# Refining a minibinder against a phage tail protein

The target was a phage tail protein from Planctomycetia, possibly just one domain of it, and the binder was a 68-residue minibinder.

Target sequence: MPINDFSVGKDVSLTVVTSYGTMKFAGLTDFSADPMTTDLKSKALDGTPRFGFIPDGYKGSFKLDRMDPTVDNYWAQVEADYYAGKNQKAGTISEIITEADGSITEWRYTGVILRLEKSGDWGGDKKVEQSITFEAAKKIKVA

Starting binder: SDDNSALYLVKKDGKYYLILYDKKERKILDEEEIGEEEAKAYKELFEEHPNKNQGYYEEGEYLKIINQ

Co-folded model of the target and the binder:
């Protein structure tokens, strides 16, 4: 009998490459990325409406339980470069999915701009959750 | 789907370039000079996940690939 025919969150891992190097997230808890589109609407000469869309990149986010300063160090470098008058370069997100049959699917988001959304709340014996939002220009399949 | 797109890291004249290439239309979609530390990260990523749609090449080998 198959054990699990559905994908679950633990089947996904991320590697993020930026101008500052590689980030990997042992404590990754959530990932989402959705296509953005710009709607088109026009009418034919007979008055019939026509509908379409233009692809307009991707928007997403991911969350992690903080296990090391990786995200904090990244954001500190972003801020340091901003105050030094340097332009931020786009990065890449590699999304690696282990499918139910054991095969690997890999998607790559290119032209990625990341923002730290929640740096984390410290309290008692609770885990510190961090969240990052991003926009990407394209998603390509590499495996 | 971008099955016809490839991401190449190319070393030319001692510098590194990250190139997004459209294999069907045979054109460069994007090209950016990147630093040595970022280039190292891409080399490691490509070695971890070898496939036909990514790779690191010296300029001469890159030119052979895109002129196929």
């Amino acid at each position: 009998m198959p054990i699990n025919d559905f994908s679950v969150g633990k089947d996904v891992s991320l590697t993020v490459v930026t101008s500052y190097g590689t980030m990997k997230f042992a404590g990754l808890t959530d990932f989402s990325a959705d296509p953005m589109t710009t709607d088109l609407k026009s009418k034919a000469l007979d008055g019939t409406p026509r509908f379409g869309f233009i692809p307009d990149g991707y928007k997403g986010s991911f969350k992690l339980d903080r296990m090391d300063p990786t995200v904090d160090n990244y954001w500190a470098q972003v801020e340091a470069d901003y105050y030094a008058g340097k332009n931020q370069k786009a990065g890449t997100i590699s999304e690696i999915i282990t499918e139910a049959d054991g095969s690997i699917t890999e998607w790559r988001y290119t032209g990625v701009i990341l923002r730290l959304e929640k740096s984390g709340d410290w309290g008692g014996d609770k885990k510190v959750e961090q969240s990052i939002t991003f926009e990407a220009a394209k998603k390509i399949k590499v495996a | 789907s971008d099955d016809n797109s490839a991401l190449y890291l190319v070393k030319k004249d001692g510098k590194y370039y990250l190139i997004l290439y459209d294999k069907k239309e045979r054109k460069i979609l994007d090209e950016e000079e990147i630093g040595e530390e970022e280039a190292k990260a891409y080399k490691e990523l490509f070695e971890e996940h070898p496939n036909k749609n990514q790779g690191y090449y010296e300029e001469g080998e890159y030119l052979k690939i895109i002129n196929q």

The site on the target consisted mostly of strands, where hydrophobic residues such as Val17, Ile96, Ile140 and Val142 lay among threonines, a serine and charged residues including Glu106 and Arg108. It also took in loop residues such as Ser19, Tyr20, Gly21 and Lys24.

Nothing here was measured: every structure and every outcome was computed. Each trial applied one or two swaps to the incumbent, the best binder up to that point.

## Trial 1: position 52

The first swap put aspartate in place of Lys52, in a binder loop. The starting design had no reliable placement on the target, so its contacts were unknown. If this swap were made, the prediction suggested, binding would be essentially untouched. Reversing the charge left the placement uncertain, and the starting design remained the incumbent.

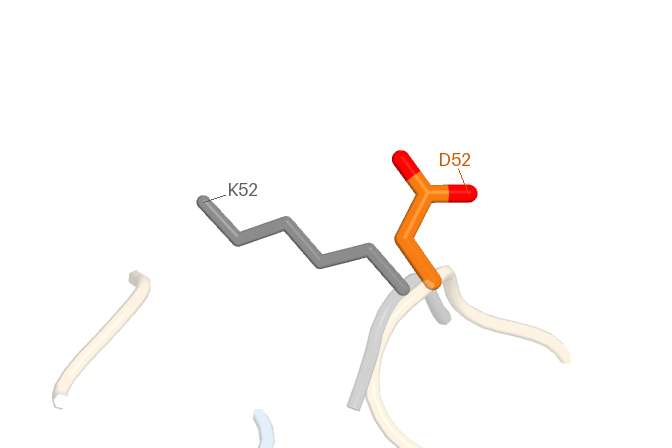
Aspartate (orange) in place of binder Lys52 (gray), with no target residue (blue in other close-ups) near enough to be drawn. Dashes in these pictures mark polar contacts in a single prediction; the discussion ignores those that don't recur across predictions.

## Trial 2: positions 33 and 41

Lysine went in place of Glu33, on the binder's third strand, and threonine in place of Ala41, on its first helix. Neither original residue had known partners. With these swaps, the modelled complex seemed more loosely bound. No dependable pose emerged to explain the loss, and both were discarded.

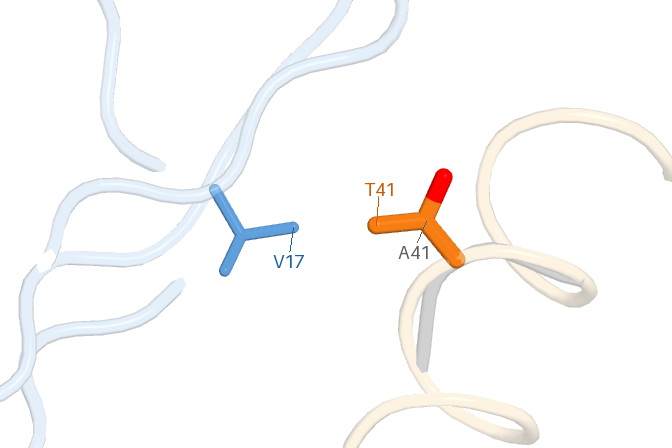
Threonine in place of binder Ala41 near target Val17, with the old binder laid onto the new pose.

## Trial 3: positions 20 and 51

This trial paired alanine in place of Leu20, on the binder's second strand, with aspartate in place of Asn51, in a loop, both without assigned contacts. The binder ended up binding worse in the prediction. One swap removed hydrophobic bulk and the other added negative charge, but their effects could not be separated, and the docking stayed unresolved.

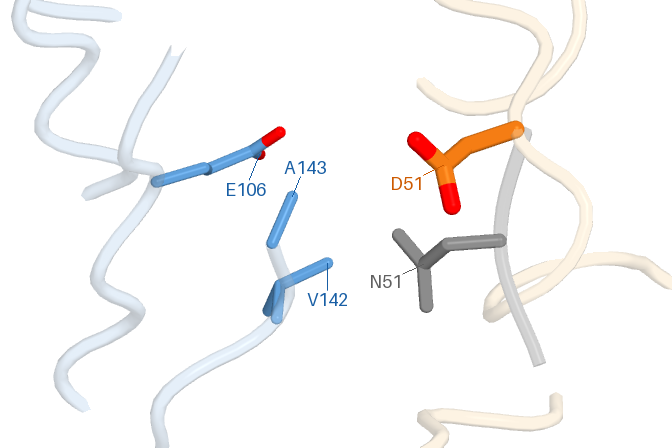
Aspartate in place of binder Asn51, with target Glu106, Val142 and Ala143.

## Trial 4: position 48

Tyrosine was tried in place of Glu48, a binder helix residue whose partners were unknown. The predicted effect on binding was negative. An aromatic ring had replaced a carboxylate, but without a trustworthy pose no particular interaction could be blamed.

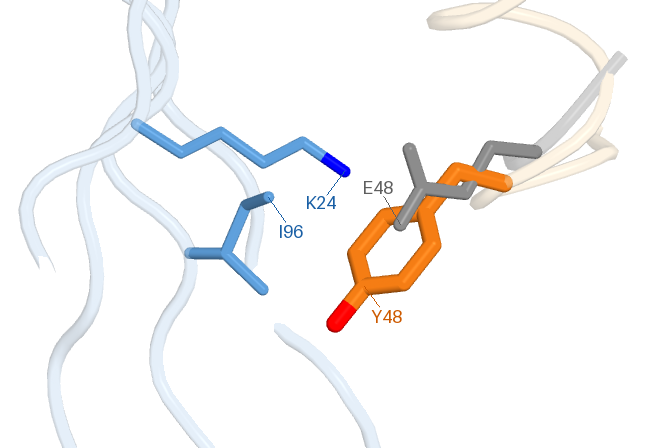
Tyrosine in place of binder Glu48, with target Lys24 and Ile96.

## Trial 5: position 45

Next came alanine in place of Leu45, also on the binder's helix and without defined contacts. If this swap were made, binding would be expected to suffer. Trimming leucine to a methyl group may have removed useful hydrophobic surface, though the variant's placement was too uncertain to show it.

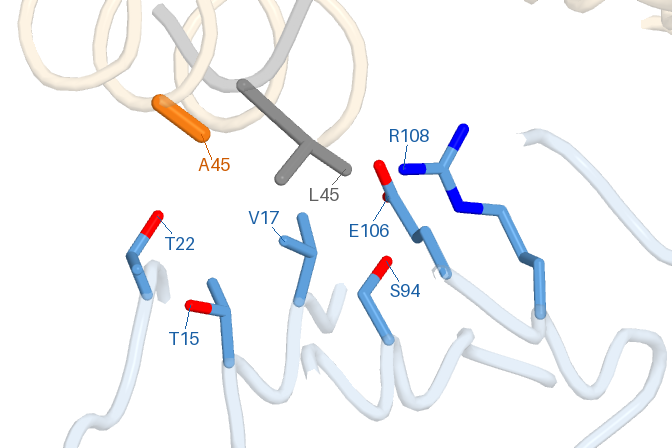
Alanine in place of binder Leu45, with target Thr15, Val17, Thr22, Ser94, Glu106 and Arg108.

## Trial 6: positions 33 and 45

The binder received asparagine in place of Glu33 on its third strand and tyrosine in place of Leu45 on its helix, where contacts were still unknown. With this pair, the computed complex seemed less tightly held. It found no settled orientation, leaving the cause open.

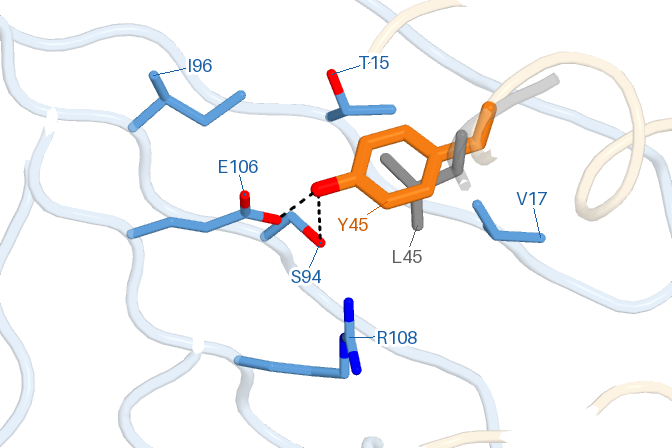
Tyrosine in place of binder Leu45, with target Thr15, Val17, Ser94, Ile96, Glu106 and Arg108.

## Trial 7: positions 3 and 33

Tryptophan in place of Asp3, in the binder's opening loop, accompanied serine in place of Glu33. Neither acid had an established partner. The binder was predicted to bind about as well as before. Shedding two negative charges brought no clearer pose, and the incumbent stayed.

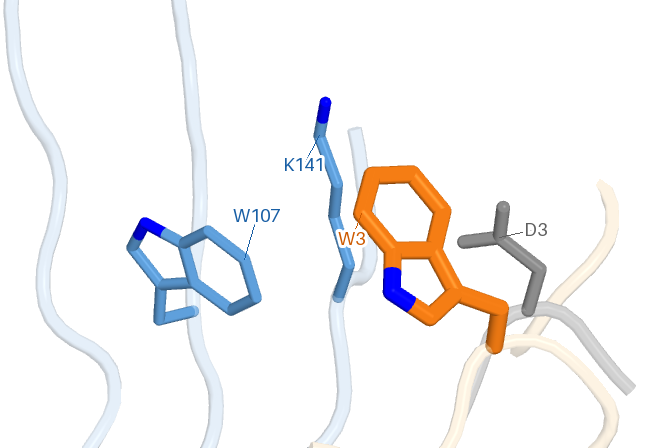
Tryptophan in place of binder Asp3, with target Trp107 and Lys141.

## Trial 8: positions 5 and 41

Two small binder residues with undetermined contacts were enlarged: tyrosine in place of Ser5, on the first strand, and leucine in place of Ala41, on the helix. Their computed effect on binding was negative. Crowding at either position was conceivable, but the pose was too doubtful to tell.

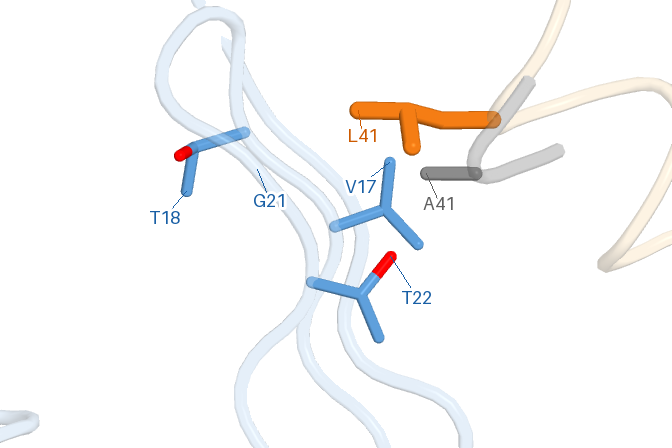
Leucine in place of binder Ala41, with target Val17, Thr18, Gly21 and Thr22.

## Trial 9: position 49

Arginine went in place of His49, in the loop just past the binder's helix, where no contacts could be assigned. If this swap were made, the prediction indicated, binding would improve. The variant became the incumbent.

The binder now took up a well-defined pose, with Arg49 lying against target Ile96 and forming a salt bridge with target Glu106. Arginine offers a long, partly hydrophobic stem and a reliably positive tip, whereas histidine is shorter and mostly neutral. Matching both target residues at once probably helped anchor the binder.

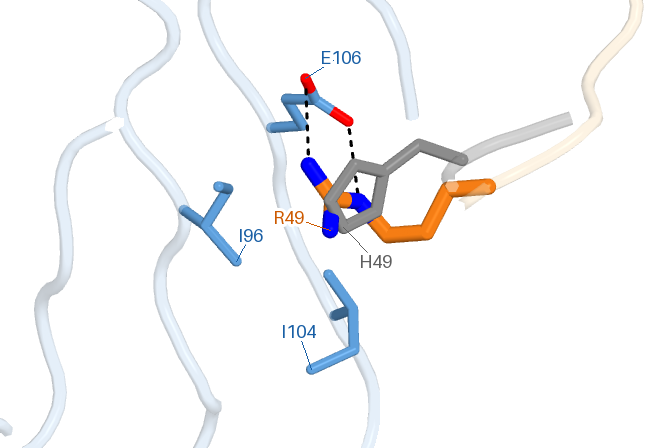
Arginine in place of binder His49, with target Ile96, Ile104 and Glu106.

## Trial 10: position 3

Proline was tried in place of Asp3, a binder loop residue that only grazed target Lys141. With proline, the modelled complex seemed about as tightly bound. The new residue made no lasting target contact, suggesting that the aspartate had contributed little. The swap was not kept.

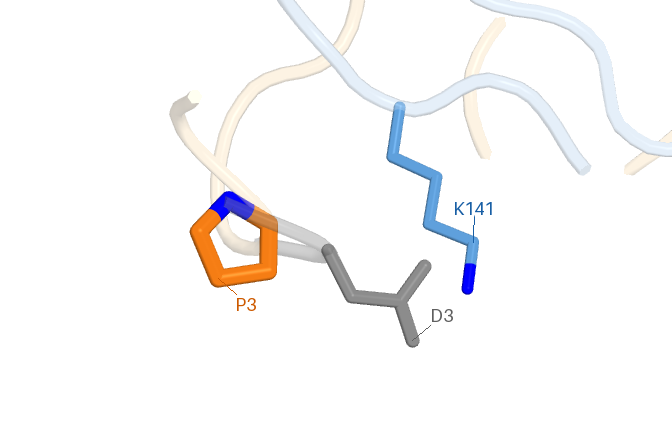
Proline in place of binder Asp3, with target Lys141.

## Trial 11: positions 45 and 51

The binder took isoleucine in place of Leu45, which rested against target Thr15 and Arg108, and aspartate in place of Asn51, which met target Val142. As for predicted binding, the variant ended up far worse.

The defined pose was lost. Isoleucine branches close to the backbone and may have fitted the helix face poorly, while aspartate may have brought an unwelcome charge beside a hydrophobic residue. Both ideas agreed with earlier losses involving these positions, but neither swap was tested alone.

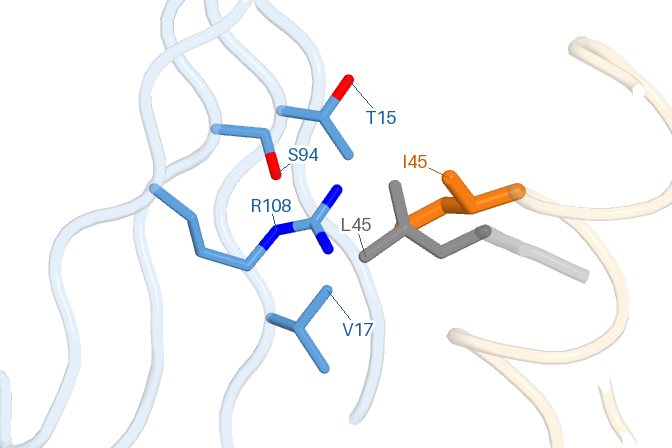
Isoleucine in place of binder Leu45, with target Thr15, Val17, Ser94 and Arg108.

## Trial 12: positions 5 and 7

On the binder's first strand, isoleucine went in place of Ser5 and proline in place of Leu7. The serine had leaned on target Ile140, while the leucine only brushed target Arg108 and Ile140. The predicted effect on binding was positive, and both swaps were carried forward.

Binder Ile5 kept the contact with target Ile140, and Pro7 settled against target Val142. Elsewhere, binder Leu20 reached target Thr110, while binder Asn53 came against target Val142 and moved its hydrogen bond from the backbone of Lys141 to that of Val142. A closer hydrophobic match to this target strand was a plausible reason, though neither swap could be credited alone.

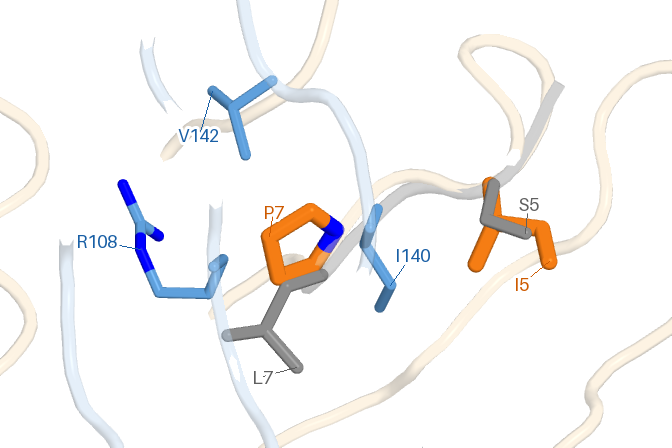
Proline in place of binder Leu7 and isoleucine in place of Ser5, with target Arg108, Ile140 and Val142.

## Trial 13: position 41

Valine was put in place of Ala41, whose methyl group projected from the binder's helix against target Val17 and Gly21. If this swap were made, binding would be severely compromised, according to the prediction. The variant could no longer be placed reliably. Glycine lets a neighbouring helix approach closely, so there was probably no room for a branched side chain.

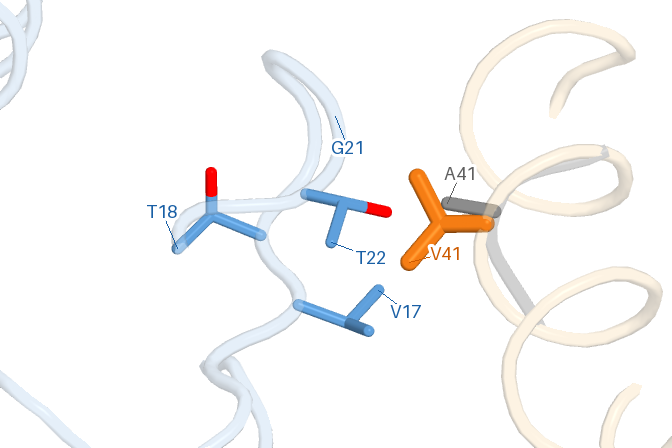
Valine in place of binder Ala41, with the variant laid onto the earlier pose beside target Val17, Thr18, Gly21 and Thr22.

## Trial 14: position 41

Phenylalanine was then tried in place of binder Ala41, at the same contact with target Val17 and Gly21. With this swap, the computed complex seemed far more loosely bound, and its orientation became uncertain. Both single swaps here pointed to a size limit, consistent with the losses when threonine and leucine appeared in paired swaps.

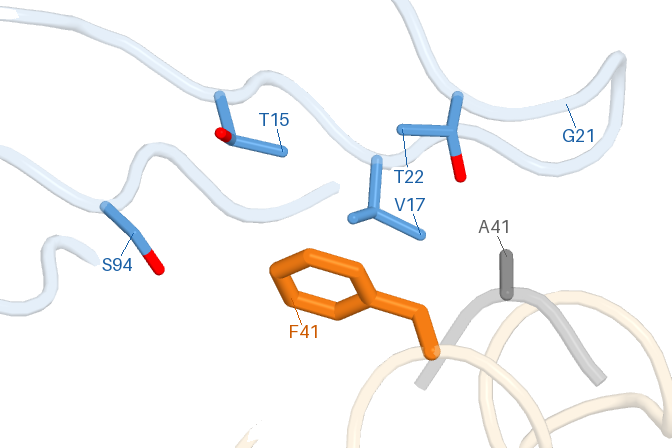
Phenylalanine in place of binder Ala41, with target Thr15, Val17, Gly21, Thr22 and Ser94.

## Trial 15: position 46

Leucine went in place of Phe46, a binder helix residue in marginal contact with target Arg108. The binder ended up binding better in the prediction, and the swap joined the incumbent.

The leucine likewise only skimmed Arg108. Binder Ala41 gained contact with target Thr22, but binder Tyr42 lost a hydrogen bond to target Thr92, and binder Asn53 lost its packing against target Val142. These mixed changes did not clearly explain the gain, although a smaller side chain may have let the helix settle differently.

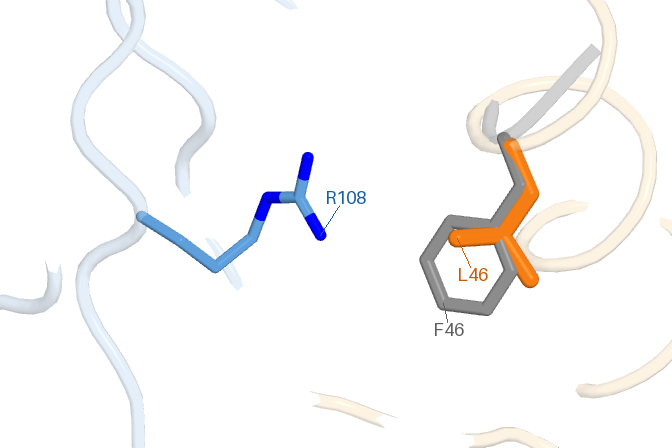
Leucine in place of binder Phe46, with target Arg108.

## Trial 16: position 18

This swap put phenylalanine in place of Leu18, which sat on the binder's second strand and scarcely reached target Thr92. The predicted effect on binding was strongly negative.

Yet the ring lay against target Thr110, binder Asn51 gained a hydrogen bond to the backbone of target Val142, and binder Asn53 regained its packing there. The contacts did not account for the loss. The larger residue may have strained the binder's own fold.

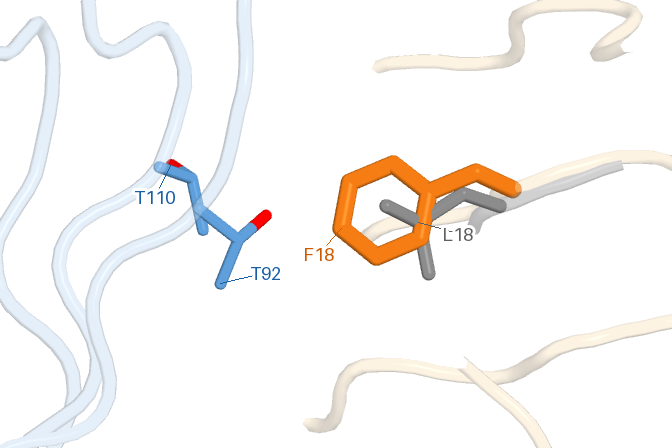
Phenylalanine in place of binder Leu18, with target Thr92 and Thr110.

## Trial 17: position 42

Leucine was tried in place of Tyr42, a binder helix residue lying across target Val17 and Thr92. If this swap were made, binding would be expected to weaken greatly. No dependable pose remained. Leucine lacks tyrosine's reach, flat ring and hydroxyl group, so hydrophobicity alone was apparently not enough.

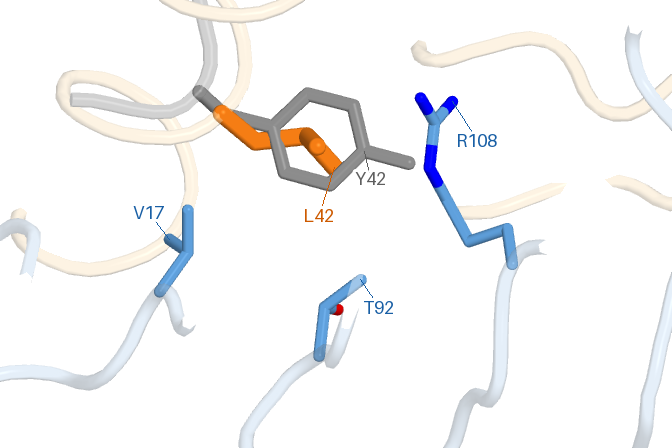
Leucine in place of binder Tyr42, with target Val17, Thr92 and Arg108.

## Trial 18: positions 3 and 37

The binder received glutamate in place of Asp3, which grazed target Lys141, and valine in place of Glu37, a helix residue that skirted target Ser19, Tyr20 and Gly21. With these swaps, the modelled complex seemed more tightly bound, and both were kept.

Binder Glu3 now rested against target Lys141, and binder Val37 against target Tyr20. Glutamate's extra reach and valine's hydrophobic fit to an aromatic ring could each have helped, but the trial did not separate them.

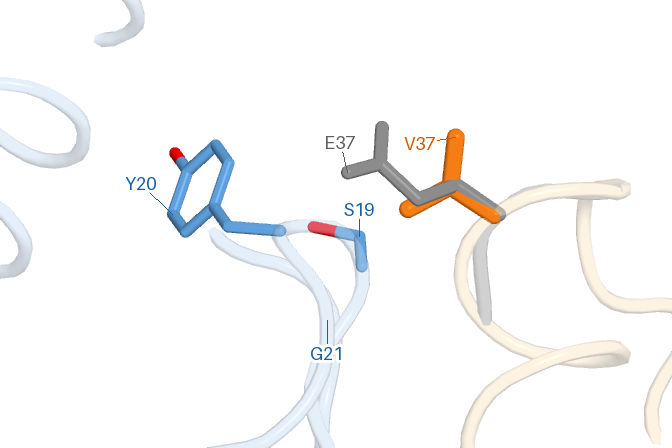
Valine in place of binder Glu37, with target Ser19, Tyr20 and Gly21.

## The resulting design

The best design came from trial 18 and carried Glu3, Ile5, Pro7, Val37, Leu46 and Arg49. It was predicted to bind far better than the start, through a confidently modelled interface.

Final binder: SDENIAPYLVKKDGKYYLILYDKKERKILDEEEIGEVEAKAYKELLEERPNKNQGYYEEGEYLKIINQ

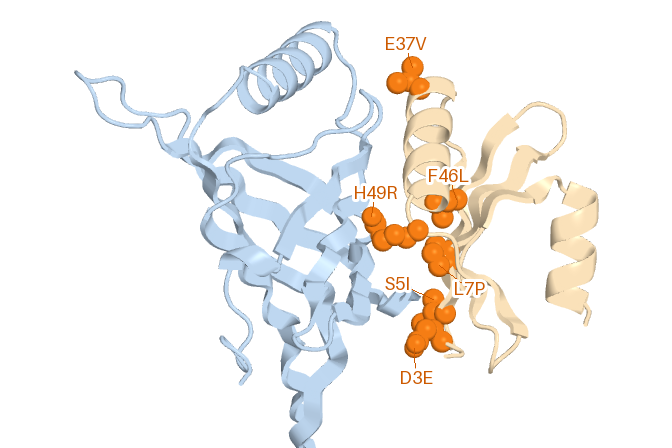
The whole final complex, with the target pale blue, the binder pale orange and side chains that differ from the start as orange spheres.

## What the target wanted from a binder

The predictions favored a helix fitted closely around target Val17, with a small alanine at binder position 41, tyrosine at 42 and leucine at 45. In the final model, binder Tyr42 and Gln54 both hydrogen-bonded to target Arg108, while binder Leu45 lay against target Thr15, Val17, Ser94 and Arg108.

They also favored complementary charges at the helix's end. Binder Arg49, the single swap that first gave a defined pose, paired with target Glu106 beside Ile96, and binder Glu48 paired with target Lys24. Leucine was preferred to phenylalanine at binder positions 18 and 46. Less certainly, because they arrived in paired swaps, nonpolar residues suited binder positions 5 and 7, facing target Ile140 and Val142, and position 37, facing target Tyr20. Binder position 3 appeared tolerant.

The predictions argued against enlarging binder Ala41, shrinking Leu45, or putting leucine at 42, tyrosine at 48 or phenylalanine at 18. Isoleucine or tyrosine at 45 and aspartate at 51 were also suspect, though each was tried only alongside another swap.